The target was a bacterial DUF3303 domain-containing protein, of which the sequence shown may be a single domain. Its binding site comprised a helix, the loop following it and an adjacent surface of β-strands. The binder was a 116-residue nanobody (VHH), numbered sequentially along its chain rather than by an antibody convention. All structures and changes in binding were computational predictions, and none was checked by measurement.

Target sequence: MLYMIIERFHPHQLRTLYQRFDEKGRMLPEGVRYINSWIDENVTVCYQVMESESIEQLQEWVGRWNDLADFEIIPLITSAQAKEKVLGGK

Starting nanobody sequence: QVQLVESGGGLVRTGGSLRLSCAASGSDSSISVAKWYRQAPGLQREWIATIAASGATTYASSVEGRFTGSRENEETVYLYLNNLEPEDTAVYYCEVSIHPFLPDYWGQGTQVTVSS

Computed backbone of the complex, before any changes:
Amino acid sequence: MLYMIIERFHPHQLRTLYQRFDEKGRMLPEGVRYINSWIDENVTVCYQVMESESIEQLQEWVGRWNDLADFEIIPLITSAQAKEKVLGGK
Amino acid sequence: QVQLVESGGGLVRTGGSLRLSCAASGSDSSISVAKWYRQAPGLQREWIATIAASGATTYASSVEGRFTGSRENEETVYLYLNNLEPEDTAVYYCEVSIHPFLPDYWGQGTQVTVSS
């Protein structure tokens, strides 16, 4: 299942984020995949797409990073799924 | 895009040694962190080593003392496999991370077979 992750960096924590990444990588649990991400031009927010087998595995990953940023997790559906949800059975 | 080439696998007798290589190429191919995994037939993939950007290494307990990871340069890492046992028979995979906001990359694997 796809999720949008909004990561709002805590003040002065980006250097620590790069250092942790250089030591340990992304630290993805089994069943969690990184798809892609984009950063706003002021480098304060990351908009990241991830795929996870469960929200619990994704929350486990967030827990490895949420000392450095605030996280919002938004479940995503496809356009076809959205159409079915709005029009389904009718 | 980054391409990974794993090499150095092969057939070796118990007690033997091999050197596995993982080389990244393409634009922006400097490796931040490399990890080695292996997967034996019918088993789950197992993490075995991490090589940090600094060159510092950590190992799974199953291979510590026998396997040594090293970084040759920004694009190439090695895994030295020593005192190999039949239980080390597996496909060995390299995963590289380039940047926190870019995808991670995987090689296709290299087969290691340890005969008794």

In the starting model, CDR1 and CDR2 of the nanobody lay against target residues Phe21 to Gly25. CDR3 reached the target's helical Leu17, Tyr18 and Phe21, its loop residue Arg26, and strand residues including Phe9, Tyr34, Ser37, Ile39 and Cys46. Each mutant was built on and compared with the reference, the best design up to that point. Mutated positions always belong to the nanobody.

Pro103→Leu in CDR3 lowered predicted affinity sharply. The proline had packed against target Tyr34, whereas the mutant could not be placed reliably on the target. Proline restricts backbone rotation, so its ring may have held the loop in a shape that fitted the site.

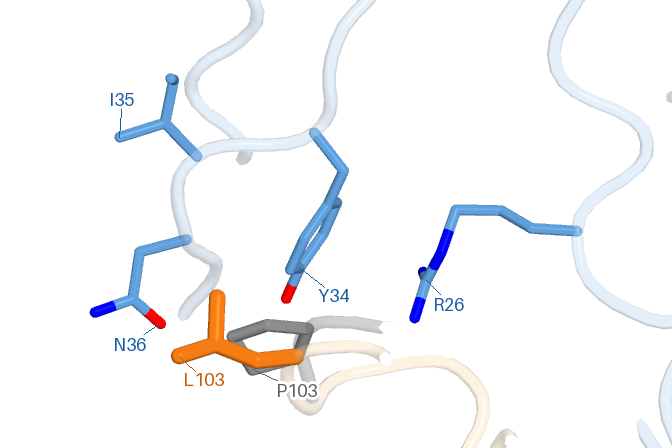
Pro103→Leu near target Arg26, Tyr34, Ile35 and Asn36, with the old side chain in gray, the new one in orange and target residues in blue. Throughout, dashed lines are the polar contacts of just the one model drawn; the description keeps to bonds found in a majority of the models.

Ser97→Leu in CDR3 raised predicted affinity. Serine had packed only on target Phe21, while leucine also reached Gly25. Nanobody Phe101 gained contact with target Leu17 and Pro103 with target Asn36, although Val33 lost target Gly25 and Lys35 lost its hydrogen bond to the target's Lys24 backbone. The larger nonpolar side chain probably covered the aromatic ring and adjoining glycine better. This mutant became the reference.

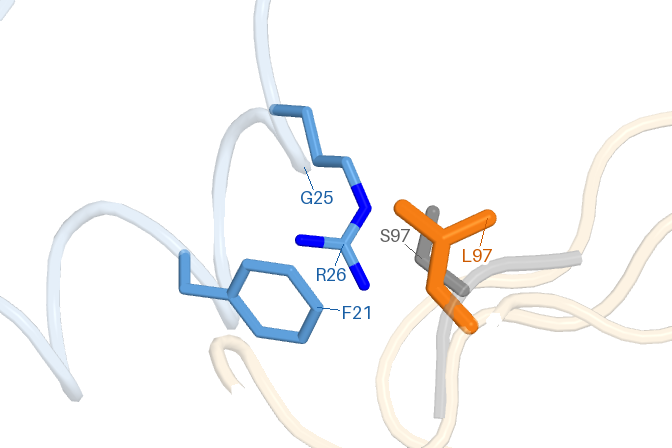
Ser97→Leu beside target Phe21, Gly25 and Arg26.

Ala53→Gly/Leu97→Ser was predicted to bind much more weakly. In CDR2, glycine kept the backbone hydrogen bond to target Asp22 but lost the packing that alanine had provided. Serine at 97 gave up target Gly25, and nanobody His99 lost a backbone hydrogen bond to target Arg26. Undoing the leucine probably accounted for part of the decline, but the share due to glycine was not isolated.

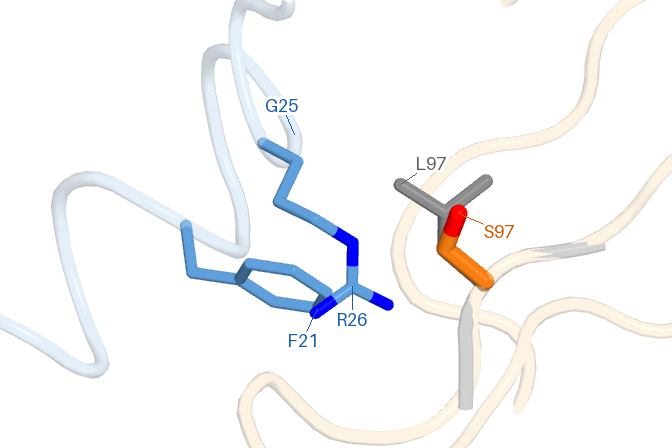
Leu97→Ser beside target Phe21, Gly25 and Arg26.

With Ser54→His/Pro103→Trp, predicted affinity fell steeply. Ser54 in CDR2 had made no consistent contact, and Pro103 had packed on target Asn36. The mutant had no dependable binding orientation. Because leucine at 103 had produced the same result alone, loss of the proline was the likelier cause.

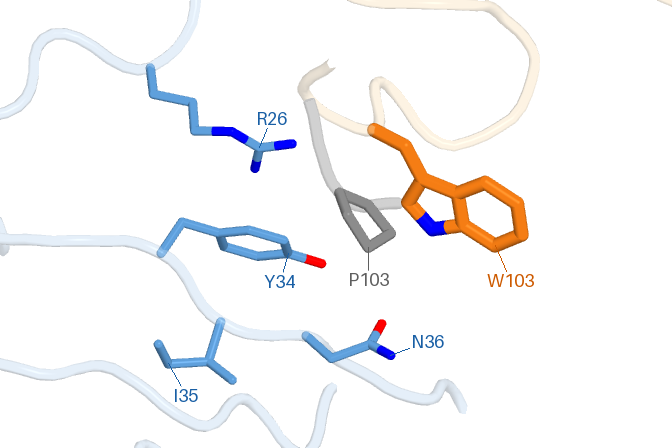
Pro103→Trp, overlaid on the reference pose, near target Arg26, Tyr34, Ile35 and Asn36.

Pro100→Leu in CDR3 caused a large drop in predicted affinity. Like proline, leucine packed on target Leu17, Tyr18 and Phe21 and formed a backbone hydrogen bond to Arg26. The differences lay in its neighbors. Nanobody Phe101 exchanged target Leu17 for Tyr18, Asp104 gained packing on target Arg26, and Leu102 lost its backbone hydrogen bond to target Tyr34. This suggested that the proline shaped the loop in a way that a flexible hydrophobic residue could not.

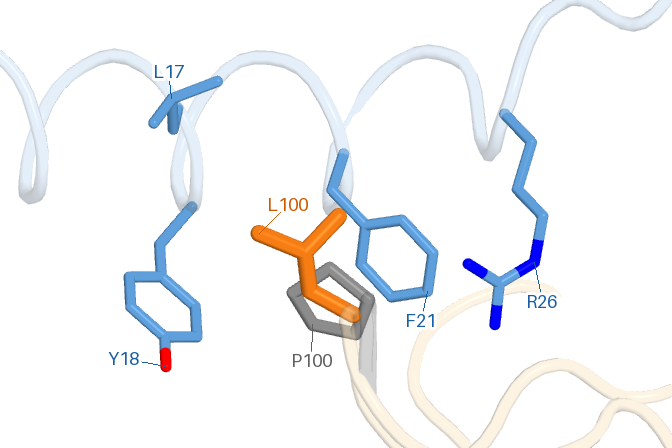
Pro100→Leu among target Leu17, Tyr18, Phe21 and Arg26.

Ala53→Lys/Leu102→Met was predicted to bind more tightly. Lysine preserved the packing and backbone hydrogen bond with target Asp22 and added a salt bridge to its carboxylate. Methionine in CDR3 made the same backbone hydrogen bonds to target Arg26 and Tyr34 as leucine. The new charge pair was the more evident explanation, although neither mutation was tested alone. Both were carried into the new reference.

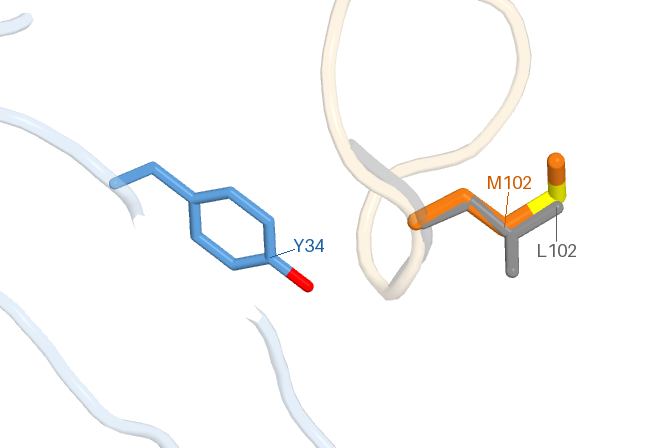
Leu102→Met beside target Tyr34.

Predicted affinity fell with Asp104→Gly in CDR3. The aspartate had formed a salt bridge with target Arg26, which glycine hardly contacted. Nanobody Val33 regained packing on target Gly25, but this apparently did not make up for the missing charge pair.

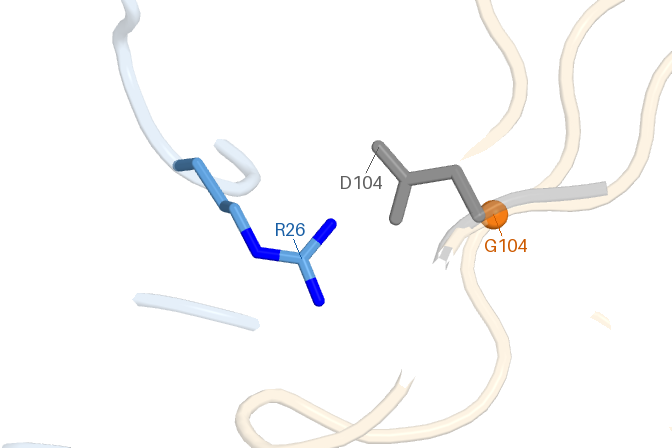
Asp104→Gly beside target Arg26.

For Phe101→Val/Asp104→Ala, the predicted binding was far weaker. Phe101 had packed on target Phe9, Leu17, Ile39 and Cys46, with backbone hydrogen bonds to Tyr34 and Ser37. Valine retained only the packing on Ile39, and alanine at 104 could not form the Arg26 salt bridge. Contacts from nanobody Pro100 to target Leu17, Met102 to Tyr34 and Pro103 to Asn36 also disappeared. The decline exceeded that for Asp104→Gly, suggesting that valine was too small for the hydrophobic pocket, although it was not tested separately.

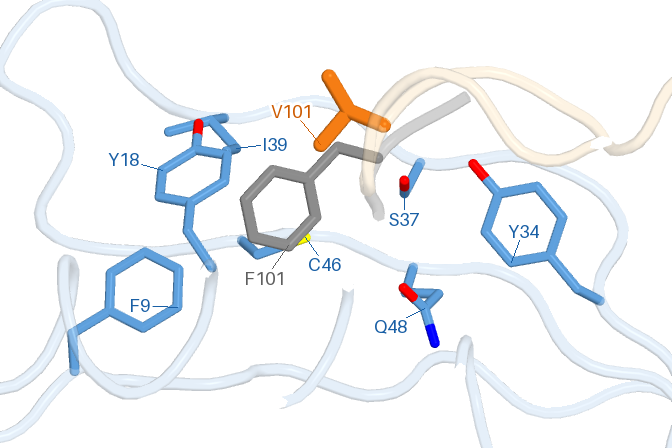
Phe101→Val among target Phe9, Tyr18, Tyr34, Ser37, Ile39, Cys46 and Gln48.

Ser32→Asn/Ser54→Arg markedly reduced predicted affinity. Asparagine in CDR1 reproduced serine's packing on target Phe21 and its hydrogen bond to Asp22. Arginine at 54, where serine had made no lasting contact, only grazed target Glu23 and formed no salt bridge. These contacts did not explain the loss.

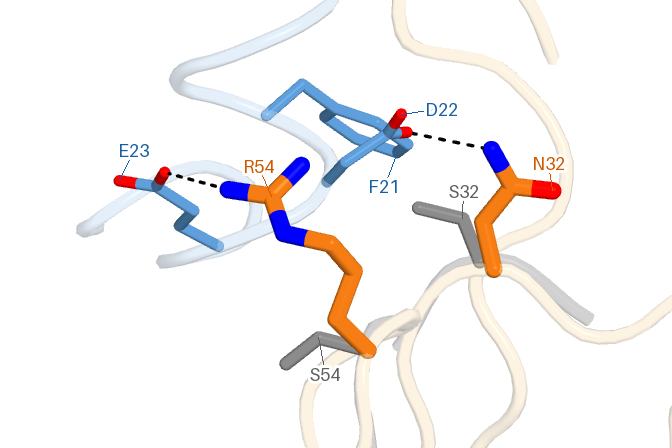
Ser32→Asn/Ser54→Arg near target Phe21, Asp22 and Glu23.

Ala52→Lys/His99→Trp was predicted to bind far more weakly. Lys52 in CDR2 kept alanine's packing on target Glu23 and added a salt bridge, but neighboring Lys53 lost both its salt bridge and its backbone hydrogen bond to target Asp22. In CDR3, tryptophan still packed on target Tyr18 but lacked histidine's hydrogen bond to that residue and its backbone hydrogen bond to Arg26. Either mutation could have been responsible, and the new charge pair came with the loss of an existing one.

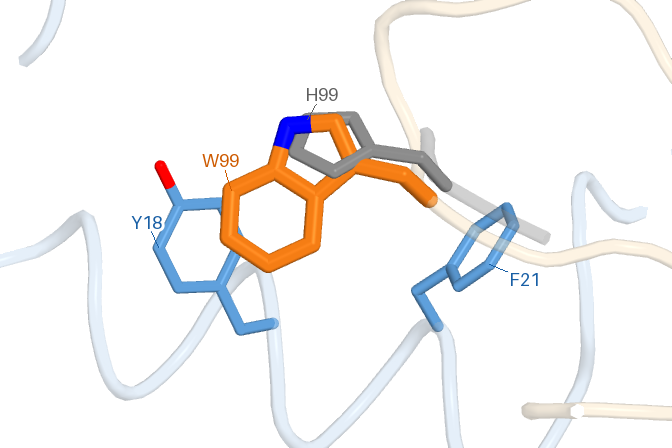
His99→Trp beside target Tyr18 and Phe21.

With His99→Asp alone, predicted affinity rose. Histidine had packed on and hydrogen-bonded to target Tyr18, with a backbone hydrogen bond to Arg26, whereas aspartate made only marginal contact with Tyr18, Phe21 and Arg26. Nanobody Phe101 gained packing on target Tyr18. A smaller residue may have let the loop settle more closely, or its negative charge may have suited the nearby Arg26, but the contacts did not establish either explanation. The mutant was adopted as the reference.

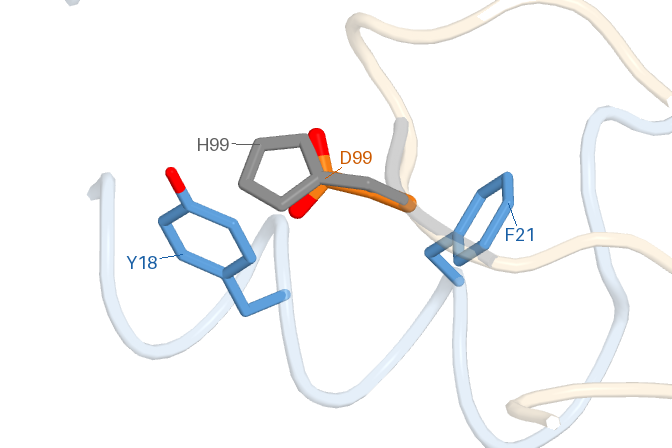
His99→Asp beside target Tyr18 and Phe21.

Asp104→Arg led to a steep fall in predicted affinity. The acidic partner of target Arg26 was removed, and no reliable complex was obtained. Placing a bulky positive side chain beside that arginine probably added repulsion to the loss of the salt bridge, consistent with the milder effect of glycine.

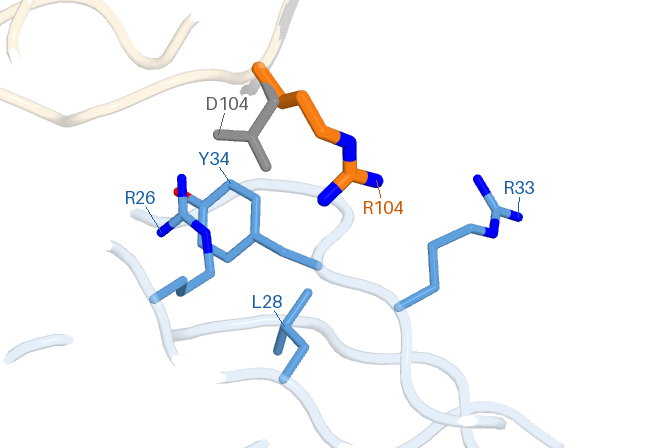
Asp104→Arg, overlaid on the reference pose, near target Arg26, Leu28, Arg33 and Tyr34.

Ser32→His left predicted affinity essentially unchanged. Histidine kept the hydrogen bond to target Asp22 and packed on that residue instead of Phe21, while nanobody Asp99 gained a backbone hydrogen bond to target Arg26. The position could evidently accommodate a larger polar side chain, but without clear benefit, so the reference retained serine.

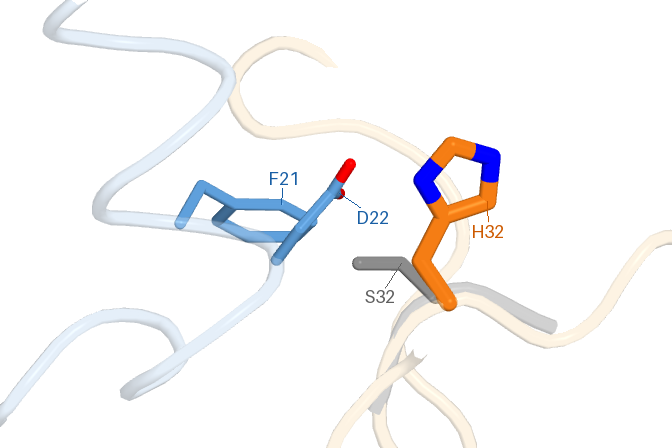
Ser32→His beside target Phe21 and Asp22.

Pro100→Thr/Met102→Tyr gave much weaker predicted binding. Pro100 had packed on the target helix, and Met102 had formed backbone hydrogen bonds to target Arg26 and Tyr34. The mutant could not be positioned with confidence. Loss of the proline was a plausible cause given the result for Pro100→Leu, though the bulky tyrosine may have contributed.

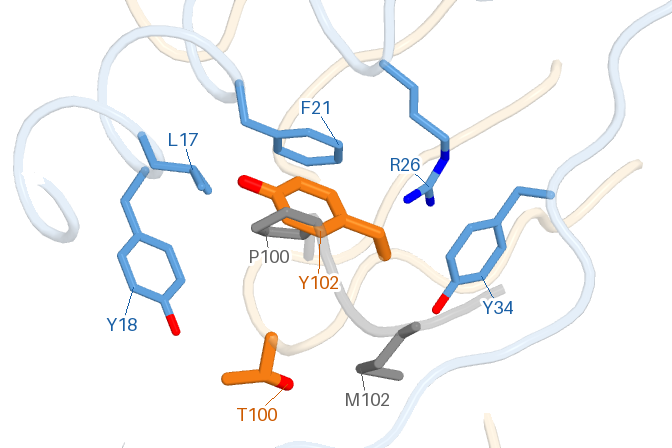
Pro100→Thr/Met102→Tyr, overlaid on the reference pose, near target Leu17, Tyr18, Phe21, Arg26 and Tyr34.

Predicted affinity dropped greatly with Pro100→Glu. Glutamate maintained proline's contacts with target Leu17, Tyr18, Phe21 and Arg26. However, backbone hydrogen bonds from nanobody Phe101 to target Ser37 and from Met102 to Tyr34 were lost, as was the packing of Pro103 on Tyr34. As with leucine, the disruption appeared further along the loop, again pointing to a conformational role for proline. A charge against this largely nonpolar patch may have added to the cost.

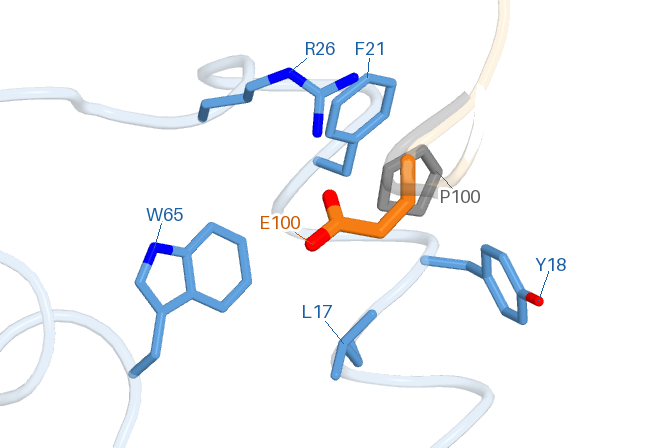
Pro100→Glu near target Leu17, Tyr18, Phe21, Arg26 and Trp65.

Ser32→Gly/Val33→Met in CDR1 was predicted to bind more weakly. Glycine lost serine's contacts with target Phe21 and Asp22, and methionine packed on Lys24 and Gly25 rather than on Asp22 as valine had. In CDR2, Ala52 lost its packing on target Glu23 and Lys53 its backbone hydrogen bond to Asp22. The pair appeared to loosen the hold on the end of the helix, but their effects could not be separated.

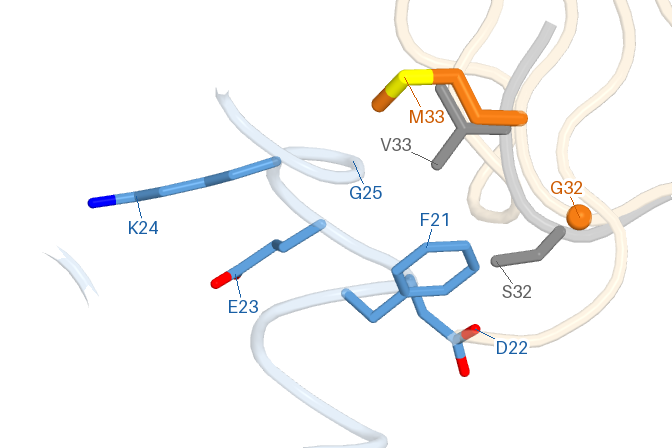
Ser32→Gly/Val33→Met along target Phe21, Asp22, Glu23, Lys24 and Gly25.

Lys53→Ser/Leu97→Ser lowered predicted affinity. Serine at 53 kept the packing and backbone hydrogen bond with target Asp22 but not the salt bridge. Serine at 97 lost target Gly25, and the contacts of nanobody Phe101 with target Leu17 and Pro103 with Asn36, both of which had arrived with Leu97, were lost too. The result was consistent with useful roles for lysine and leucine, without showing how much each contributed.

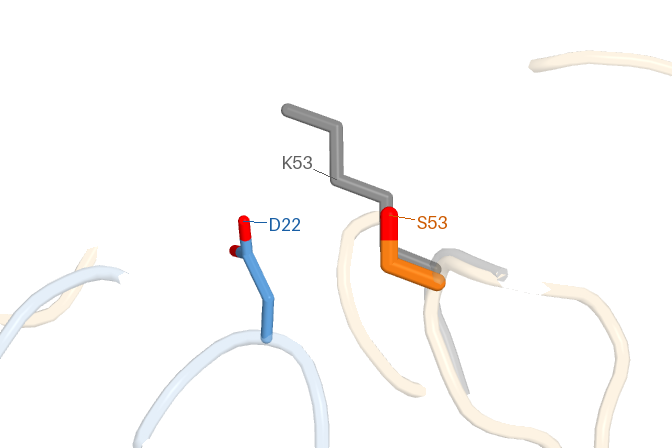
Lys53→Ser beside target Asp22.

The best design overall carried Ala53→Lys/Ser97→Leu/His99→Asp/Leu102→Met. It was predicted to bind much more tightly than the starting nanobody, and its interface was modelled with confidence.

Final nanobody sequence: QVQLVESGGGLVRTGGSLRLSCAASGSDSSISVAKWYRQAPGLQREWIATIAKSGATTYASSVEGRFTGSRENEETVYLYLNNLEPEDTAVYYCEVLIDPFMPDYWGQGTQVTVSS

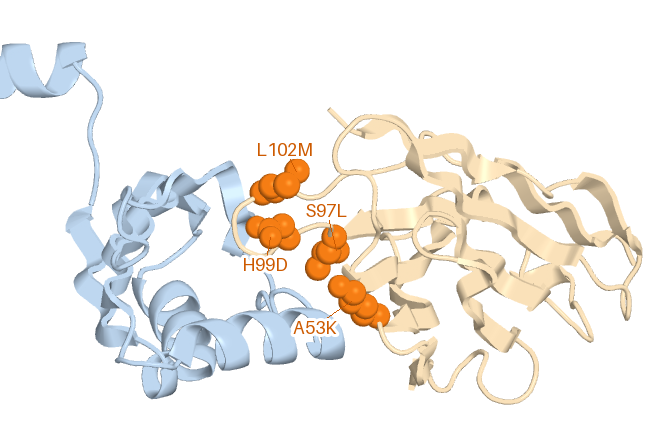
The final complex, with the target in pale blue, the nanobody in pale orange and side chains that differ from the start as orange spheres.

Taken together, the predictions favored a CDR3 with prolines at 100 and 103 and a large aromatic residue at 101, facing the pocket formed by target Phe9, Leu17, Tyr18, Ile39 and Cys46. Backbone hydrogen bonds tied this loop to target Arg26, Tyr34 and Ser37, with leucine or methionine compatible at 102. Nonpolar leucine at 97 suited target Phe21 and Gly25, an acidic residue at 104 complemented Arg26, and aspartate was preferred to histidine at 99. Around target Asp22 and Glu23, the favored arrangement was a hydrogen-bonding serine or histidine at 32, valine at 33, alanine at 52 and lysine at 53. The predictions argued against replacing either proline, shrinking residue 97 or 101, and removing or reversing the charge at 104. Extra positive charge at 52 or 54 appeared only in double mutants with much weaker predicted binding, so the nearby acidic residues were not reason enough to add it.